An aspartate sits at the start of a helix on our target, holding a negative charge right beside a patch of alanines and larger hydrophobic side chains. The target is a bacterial lactoylglutathione lyase, and we are going to compare variants of an 80-residue minibinder against this site. Every structure and every change in binding you will meet is a computer prediction, and none has been measured.

Here is the target: MRYLHTMVRVKDLDASLAFYTTLFGLEEIRRHENEKGRFTLVFLAARDDLDRARSEKAPCLELTYNWDTEDYSGGRNFGHLAYEVDDIYAICQKLMENGITINRPPRDGNMAFVRSPDGISIEILQKGSPLPAAEPWASMGNTGVW

And here is the starting binder: GKKFESKEEIKKWKRKEDKVFYYALALVFRNNDLEEVVRQLKQFENGYERIKRMLNVLVKFGKYEEAKELLEKYPEVFGV

Predicted starting complex, target first:
Amino acid sequence: MRYLHTMVRVKDLDASLAFYTTLFGLEEIRRHENEKGRFTLVFLAARDDLDRARSEKAPCLELTYNWDTEDYSGGRNFGHLAYEVDDIYAICQKLMENGITINRPPRDGNMAFVRSPDGISIEILQKGSPLPAAEPWASMGNTGVW
Amino acid sequence: GKKFESKEEIKKWKRKEDKVFYYALALVFRNNDLEEVVRQLKQFENGYERIKRMLNVLVKFGKYEEAKELLEKYPEVFGV
Repeated sequence: MRYLHTMVRVKDLDASLAFYTTLFGLEEIRRHENEKGRFTLVFLAARDDLDRARSEKAPCLELTYNWDTEDYSGGRNFGHLAYEVDDIYAICQKLMENGITINRPPRDGNMAFVRSPDGISIEILQKGSPLPAAEPWASMGNTGVW
Repeated sequence: GKKFESKEEIKKWKRKEDKVFYYALALVFRNNDLEEVVRQLKQFENGYERIKRMLNVLVKFGKYEEAKELLEKYPEVFGV
């Protein structure tokens, strides 16, 4: 048995690709449009996973964009996606500067939570040891739910 | 506009436009080079639709000054 991908549905593909690729730093490795089914699939991979994701199709995040408008709702049972990053302060700064709420800031230099445009919860973890505490993160309060 | 011989040519052209669109998004978020962004999007016959798509993304991410500049430079696209 081998894990391949988790799929999330997205209401606005352009906004999701701006979030996941331009801001968050994932890369699009494959795309599939199904005209009969009226949907687009986009497969994204983290930078450190690119060689495996391209050659072995895993691990990936799959975005499903249905062409006909749908309303999606969250539930309590799905938790979050998680990604390890080289510098948690740098990614949180970039996200915040570009209008993304930092729901749980990296006060300890180790962990943060944000949400995608569709409300998908994403945990961000510092690779290796936590970074030294630094402002504005160390004194930043939580915002909303994640 | 652009004439296509097959469904496969239409799909290939749309992918090329999408690649240019996401490159243009990266320019806004990285360098704020809106003049280059507009130049890249206008190379397509449906450049106005690409500029509208860009506006929608810019507003969603709080890039209001960039969105305002697009409106001012291309009023015919936004009905102003």

That aspartate is the target's Asp14. In the starting model it forms a salt bridge with the binder's Arg53, takes a hydrogen bond from Tyr22, and lies against Phe21 and Val57. The binder covers the neighbouring patch with Leu25 and Phe29 from its first helix and Phe61 from its third. Each design makes one substitution in the parent sequence, meaning the best binder so far.

We begin with Lys63 to Leu, in a binder loop, and computed binding goes down sharply. The lysine lies against the target's Asn98 and hydrogen bonds to it. Leucine's side chain cannot make that bond, which may be why the model no longer places the binder with confidence.

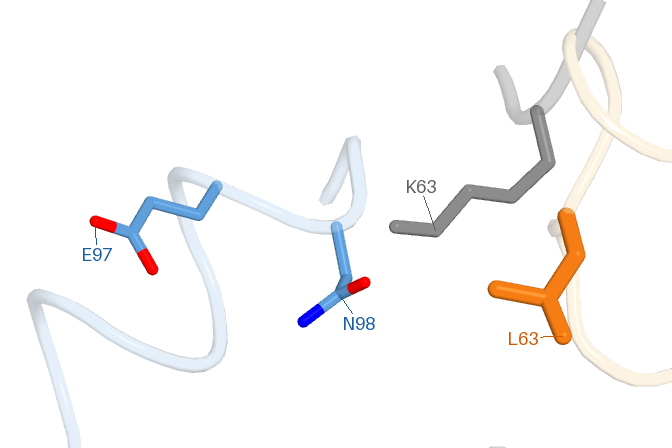
Lys63 to Leu is laid onto the parent's pose near target Glu97 and Asn98, with the old side chain gray, the new one orange and target residues blue. The close-ups each come from a single predicted structure, whose polar contacts are dashed; the text goes by what most predictions agree on, which may be fewer bonds.

Next comes Phe61 to Gln, in the third helix, and computed binding falls a long way. The phenylalanine ring nestles among the target's Ala15, Ala18, Phe19, Leu23 and Ile100. With glutamine there is no reliable pose, plausibly because an amide gives up water here and finds little to bond with.

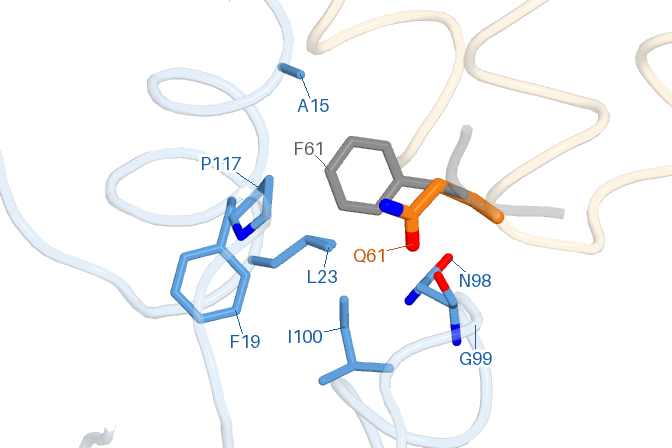
Phe61 to Gln is overlaid on the parent's pose, with target residues including Phe19, Leu23 and Ile100.

With Arg30 to Asn, in the first helix, computed binding goes up a great deal. The arginine has no lasting contact, and the asparagine only grazes the target's Lys94. Elsewhere, binder Tyr22 now meets target Thr21 and binder Phe29 reaches target Ala18, although binder Asp18 comes close to the like-charged Glu28 of the target. Perhaps removing a long, positive side chain near a lysine lets the helix settle. This design becomes the parent sequence.

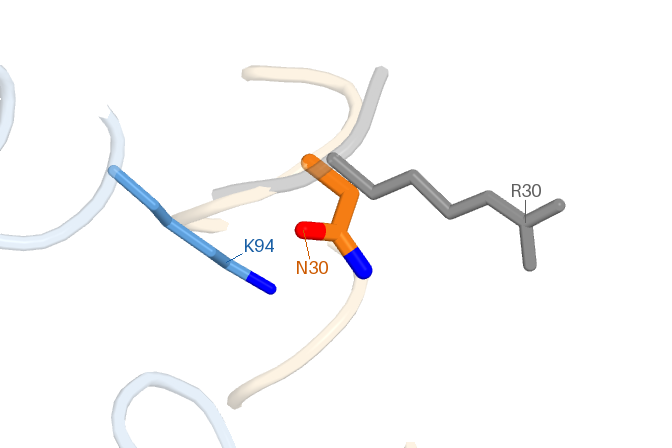
Arg30 to Asn is shown beside target Lys94.

Val77 to Ile, in a loop near the binder's end, sends computed binding up. Neither side chain has a steady hold on the target. The only new contact is elsewhere, with binder Asp18 resting against target Arg31, so the contacts don't really explain the gain. We carry Ile77 forward with Asn30.

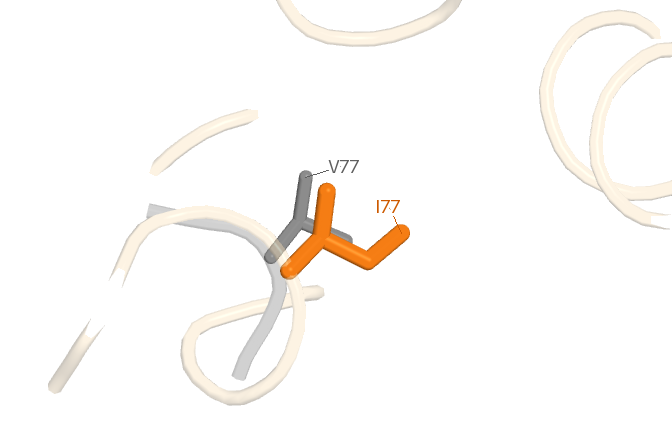
Val77 to Ile is shown with no target residue near enough to draw.

Now take Phe61 to Asp. Computed binding drops steeply, and the model cannot settle on a pose. The substitution removes the ring from the target's hydrophobic patch and offers a carboxylate, whose charge would probably be very costly to bury there.

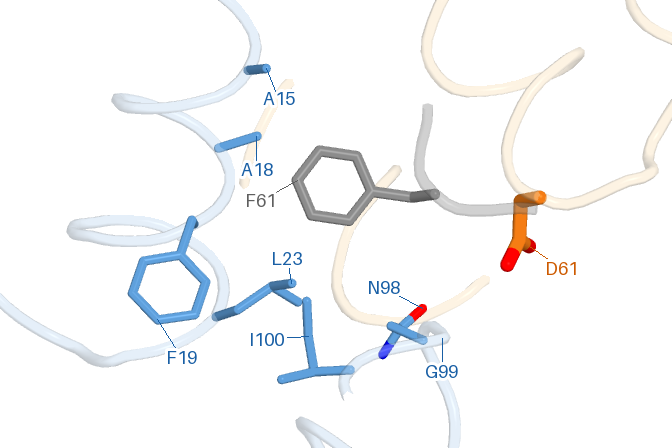
Phe61 to Asp is laid onto the parent's pose, near target Ala15, Ala18, Phe19 and Leu23.

In the first helix, Phe29 to Gln takes computed binding far down. In the parent sequence this ring spans the target's Ala18, Thr22, Leu23 and Asn98. Glutamine yields no dependable placement, and I would infer that a flexible, polar side chain cannot stand in for that broad nonpolar face.

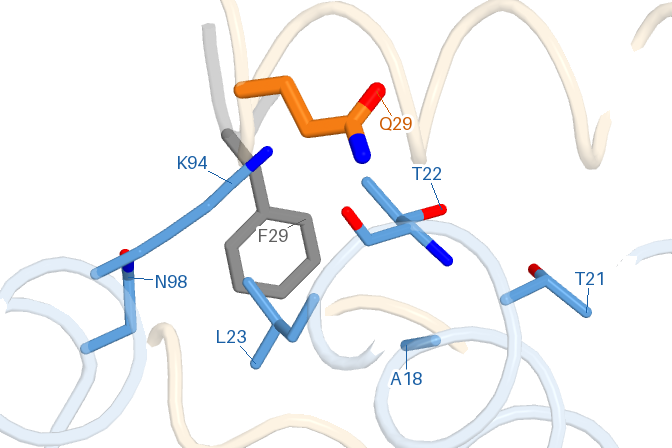
Phe29 to Gln is overlaid on the parent's pose, near target Ala18, Thr22, Leu23 and Asn98.

One turn back along that helix we have Leu25 to His, and computed binding goes down heavily. Leucine rests on the target's Ala18 and Thr22, both of which offer methyl groups. Histidine's flat, polar ring seems a poor match for them, and the binder's position becomes uncertain.

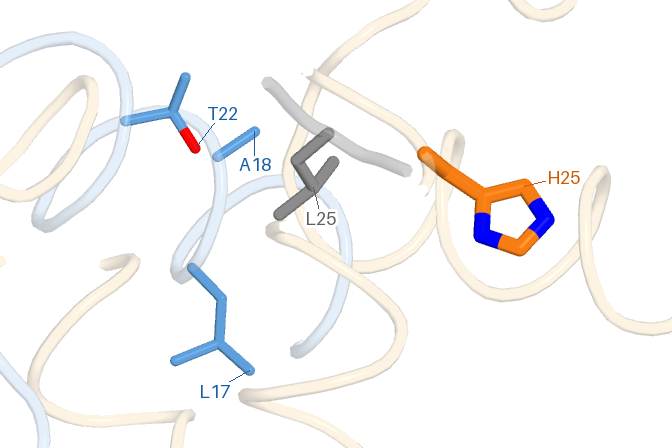
Leu25 to His is placed on the parent's pose beside target Leu17, Ala18 and Thr22.

What about Phe29 to Val? Computed binding goes down by a wide margin, with no trustworthy pose. Valine is hydrophobic, so that property alone appears insufficient. It is probably too short to cover the stretch from target Ala18 to Asn98 as the ring does.

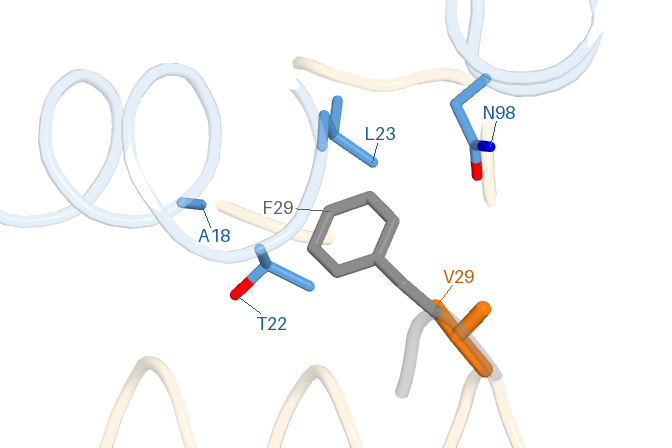
Phe29 to Val is shown with target Ala18, Thr22, Leu23 and Asn98.

Asp18 to Lys reverses a charge on the binder's first helix, and computed binding goes up. The aspartate has a salt bridge with the target's Arg31, but it also sits near the target's negative Glu28. Lysine gives up Arg31, lies along Glu28 and forms a salt bridge there. The likely benefit is that a repulsive neighbour becomes a partner, so it pays to look at all the charges around an existing salt bridge. Lys18 joins the parent sequence.

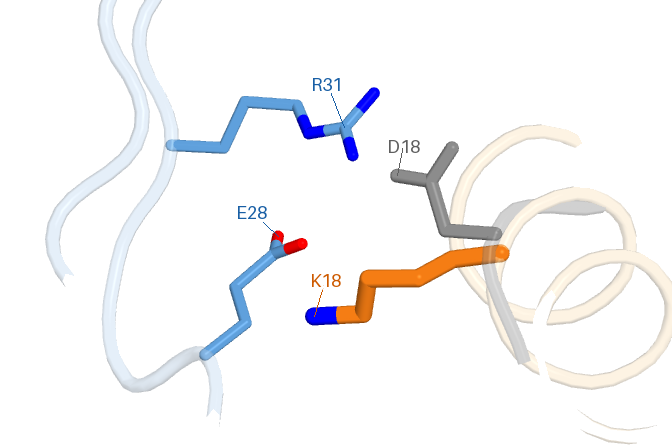
Asp18 to Lys is shown with target Glu28 and Arg31.

With Phe29 to Ile, computed binding goes down. Isoleucine still touches the target's Ala18, Thr22 and Leu23 but misses Asn98, and binder Leu25 trades target Thr22 for Leu17. The loss is milder than with valine or glutamine, although the parent sequence has changed since then. Together, these designs suggest that the position needs both nonpolar surface and reach.

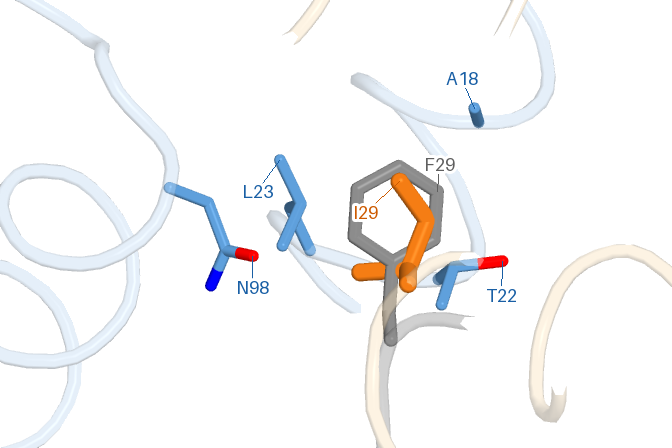
Phe29 to Ile appears alongside target Ala18, Thr22, Leu23 and Asn98.

Leu25 to Met also lowers computed binding. Methionine keeps the target's Ala18 and Thr22 and extends to Asp14. Meanwhile binder Lys60 gains packing against target Asp12, and binder Tyr22 loses its contact with target Leu17. Added contacts need not add up to a better design; leucine's compact, branched shape may simply fit better.

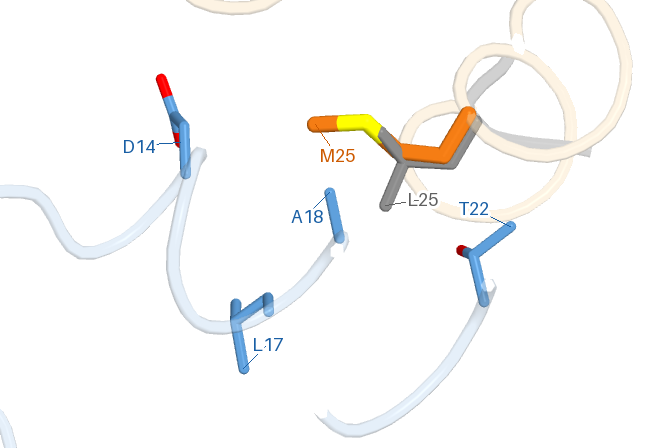
Leu25 to Met is shown with target Asp14, Leu17, Ala18 and Thr22.

Next door, Ala26 to Val brings computed binding down a long way. The alanine only brushes the target's Thr22. Valine presses against target Leu23 and Asn98, but with the binder in a different pose. My reading is that the original arrangement has no room for a branched side chain here.

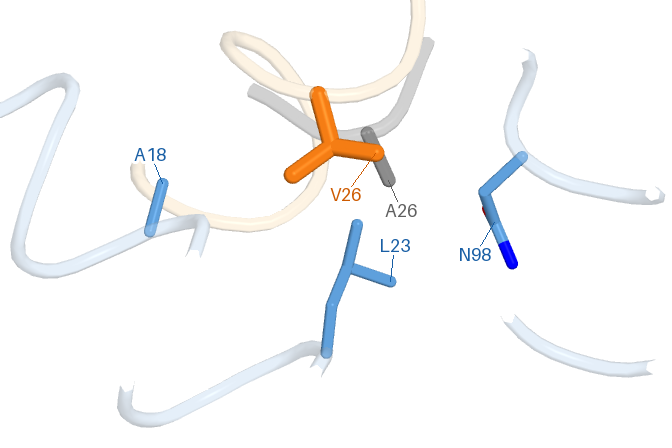
Ala26 to Val is shown near target Ala18, Leu23 and Asn98, with the old binder laid onto the new pose.

Back on the third helix, we try Phe61 to Glu, and computed binding plunges. Glutamate is longer than aspartate but brings the same charge to the nonpolar surface around target Phe19 and Leu23. The extra length apparently offers no remedy, as no convincing pose emerges.

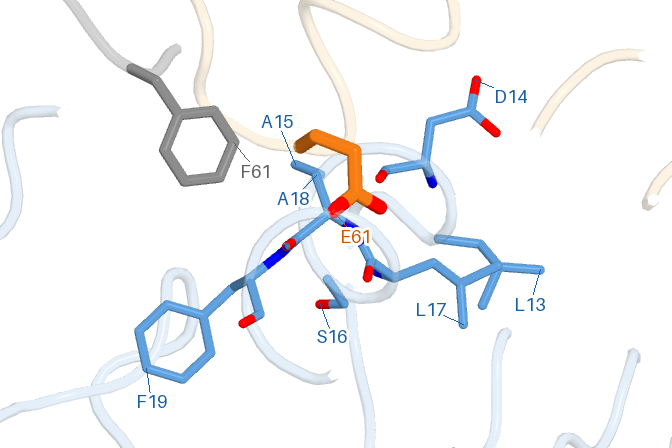
Phe61 to Glu is laid onto the parent's pose beside target residues Leu13 through Phe19.

On the same helix, Asn56 to Asp drives computed binding sharply down. Asparagine hydrogen bonds to the target's Asp12. Aspartate has nearly the same shape, but it lacks the amide donor and presumably repels Asp12, and it keeps no steady contact. The pose shifts: binder Arg53 and Lys60 make new contacts with Asp12, while binder Leu25 comes away from target Thr22.

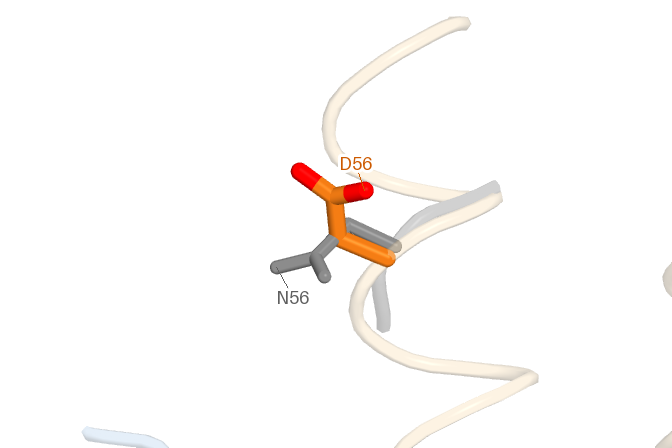
Asn56 to Asp is shown with the old binder laid onto the new pose and no target residue close enough to draw.

When we change Arg53 to Ala, a turn earlier, computed binding goes far down. Alanine cannot form the arginine's salt bridge with target Asp14, and the model loses confidence in the pose. With hydrophobic binder residues around it, that aspartate may particularly need a countercharge.

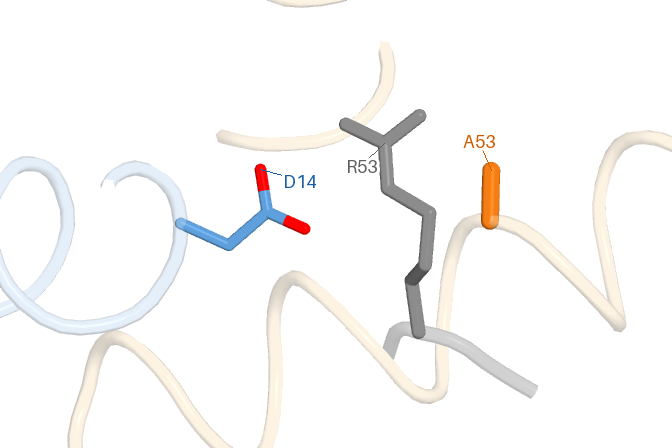
Arg53 to Ala is overlaid on the parent's pose beside target Asp14.

Phe61 to Thr produces a large drop in computed binding. Threonine has a methyl group, but it is small and carries a hydroxyl, so it probably leaves much of the space between target Ala15 and Ile100 unfilled. The binder has no well-defined placement.

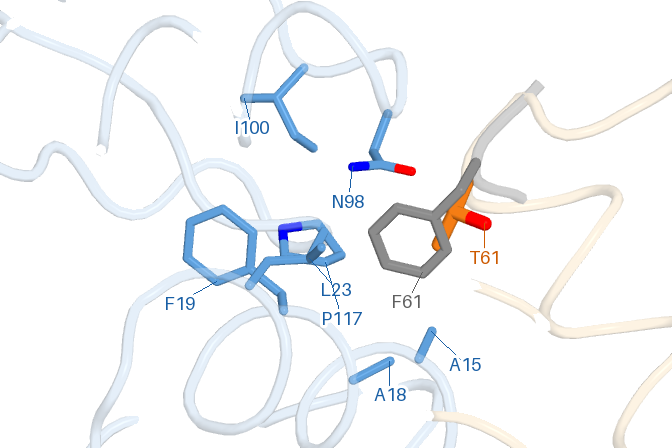
Phe61 to Thr is laid onto the parent's pose, near target Ala15, Phe19, Leu23 and Ile100.

And Phe61 to Asn? Computed binding again goes down steeply, without a reliable pose. Like every other replacement tried here, asparagine is smaller and more polar than phenylalanine, which fits the idea that this part of the target needs a large hydrophobic cover.

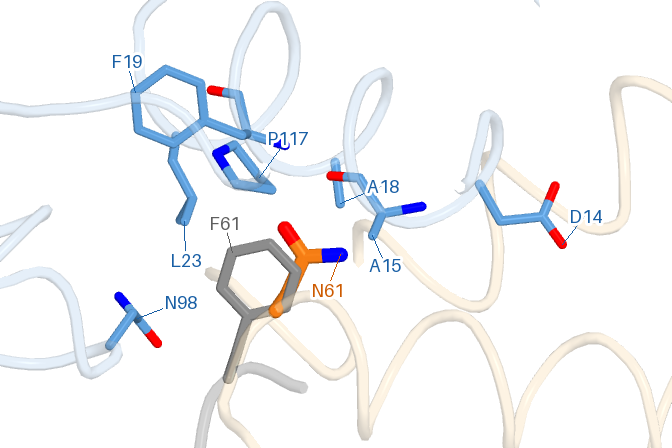
Phe61 to Asn is placed on the parent's pose, near target Ala15, Ala18, Phe19 and Leu23.

Over on the first helix, Phe21 to Ala sends computed binding far down. The ring lies across the target's Asp14 and Leu17, and alanine holds on to neither. Binder Arg53 gains packing against Asp14, but binder Leu25 loses target Thr22, so the ring may also help seat its neighbours.

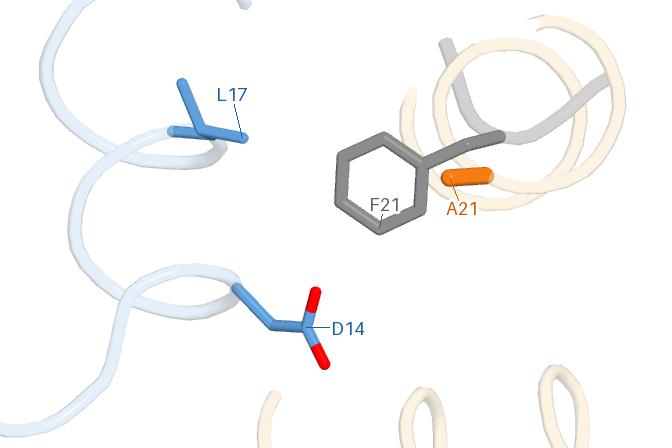
Phe21 to Ala is shown with target Asp14 and Leu17.

The best design overall, then, carries Arg30 to Asn, Val77 to Ile and Asp18 to Lys, and its computed binding is far above that of the start.

Here is its sequence: GKKFESKEEIKKWKRKEKKVFYYALALVFNNNDLEEVVRQLKQFENGYERIKRMLNVLVKFGKYEEAKELLEKYPEIFGV

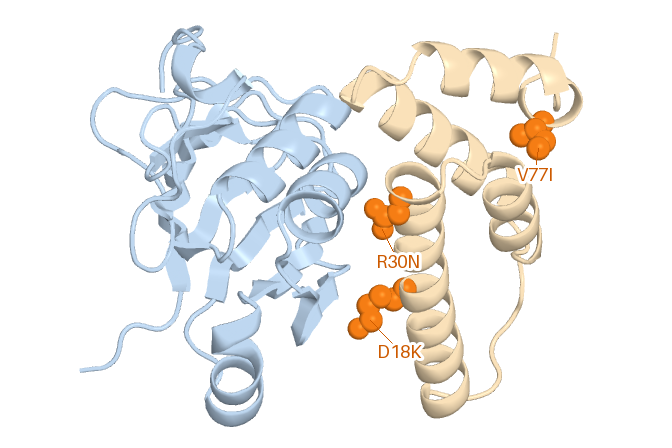
The whole final complex shows the target in pale blue and the binder in pale orange, with the changed side chains Lys18, Asn30 and Ile77 as orange spheres.

So what does this target want from a binder? At the centre, the predictions favor large hydrophobic side chains over the target's helix: Phe61 on the patch around Phe19 and Leu23, Phe29 reaching from Ala18 to Asn98, Leu25 on Ala18 and Thr22, and Phe21 across Asp14 and Leu17. They prefer a small alanine at binder position 26, asparagine over arginine at 30 and, for unclear reasons, isoleucine over valine at 77.

Around that centre, they favor positive charges and hydrogen bond donors, pairing the binder's Arg53 with target Asp14, its Asn56 with Asp12, its Lys18 with Glu28 and its Lys63 with Asn98. The final model also has binder Lys14 bridging to target Glu33 and binder Tyr22 hydrogen bonding to Glu28, though neither position is varied here. To keep computed binding up, avoid polar or undersized residues in the hydrophobic centre, extra bulk at position 26, and negative charges facing the target's acidic rim.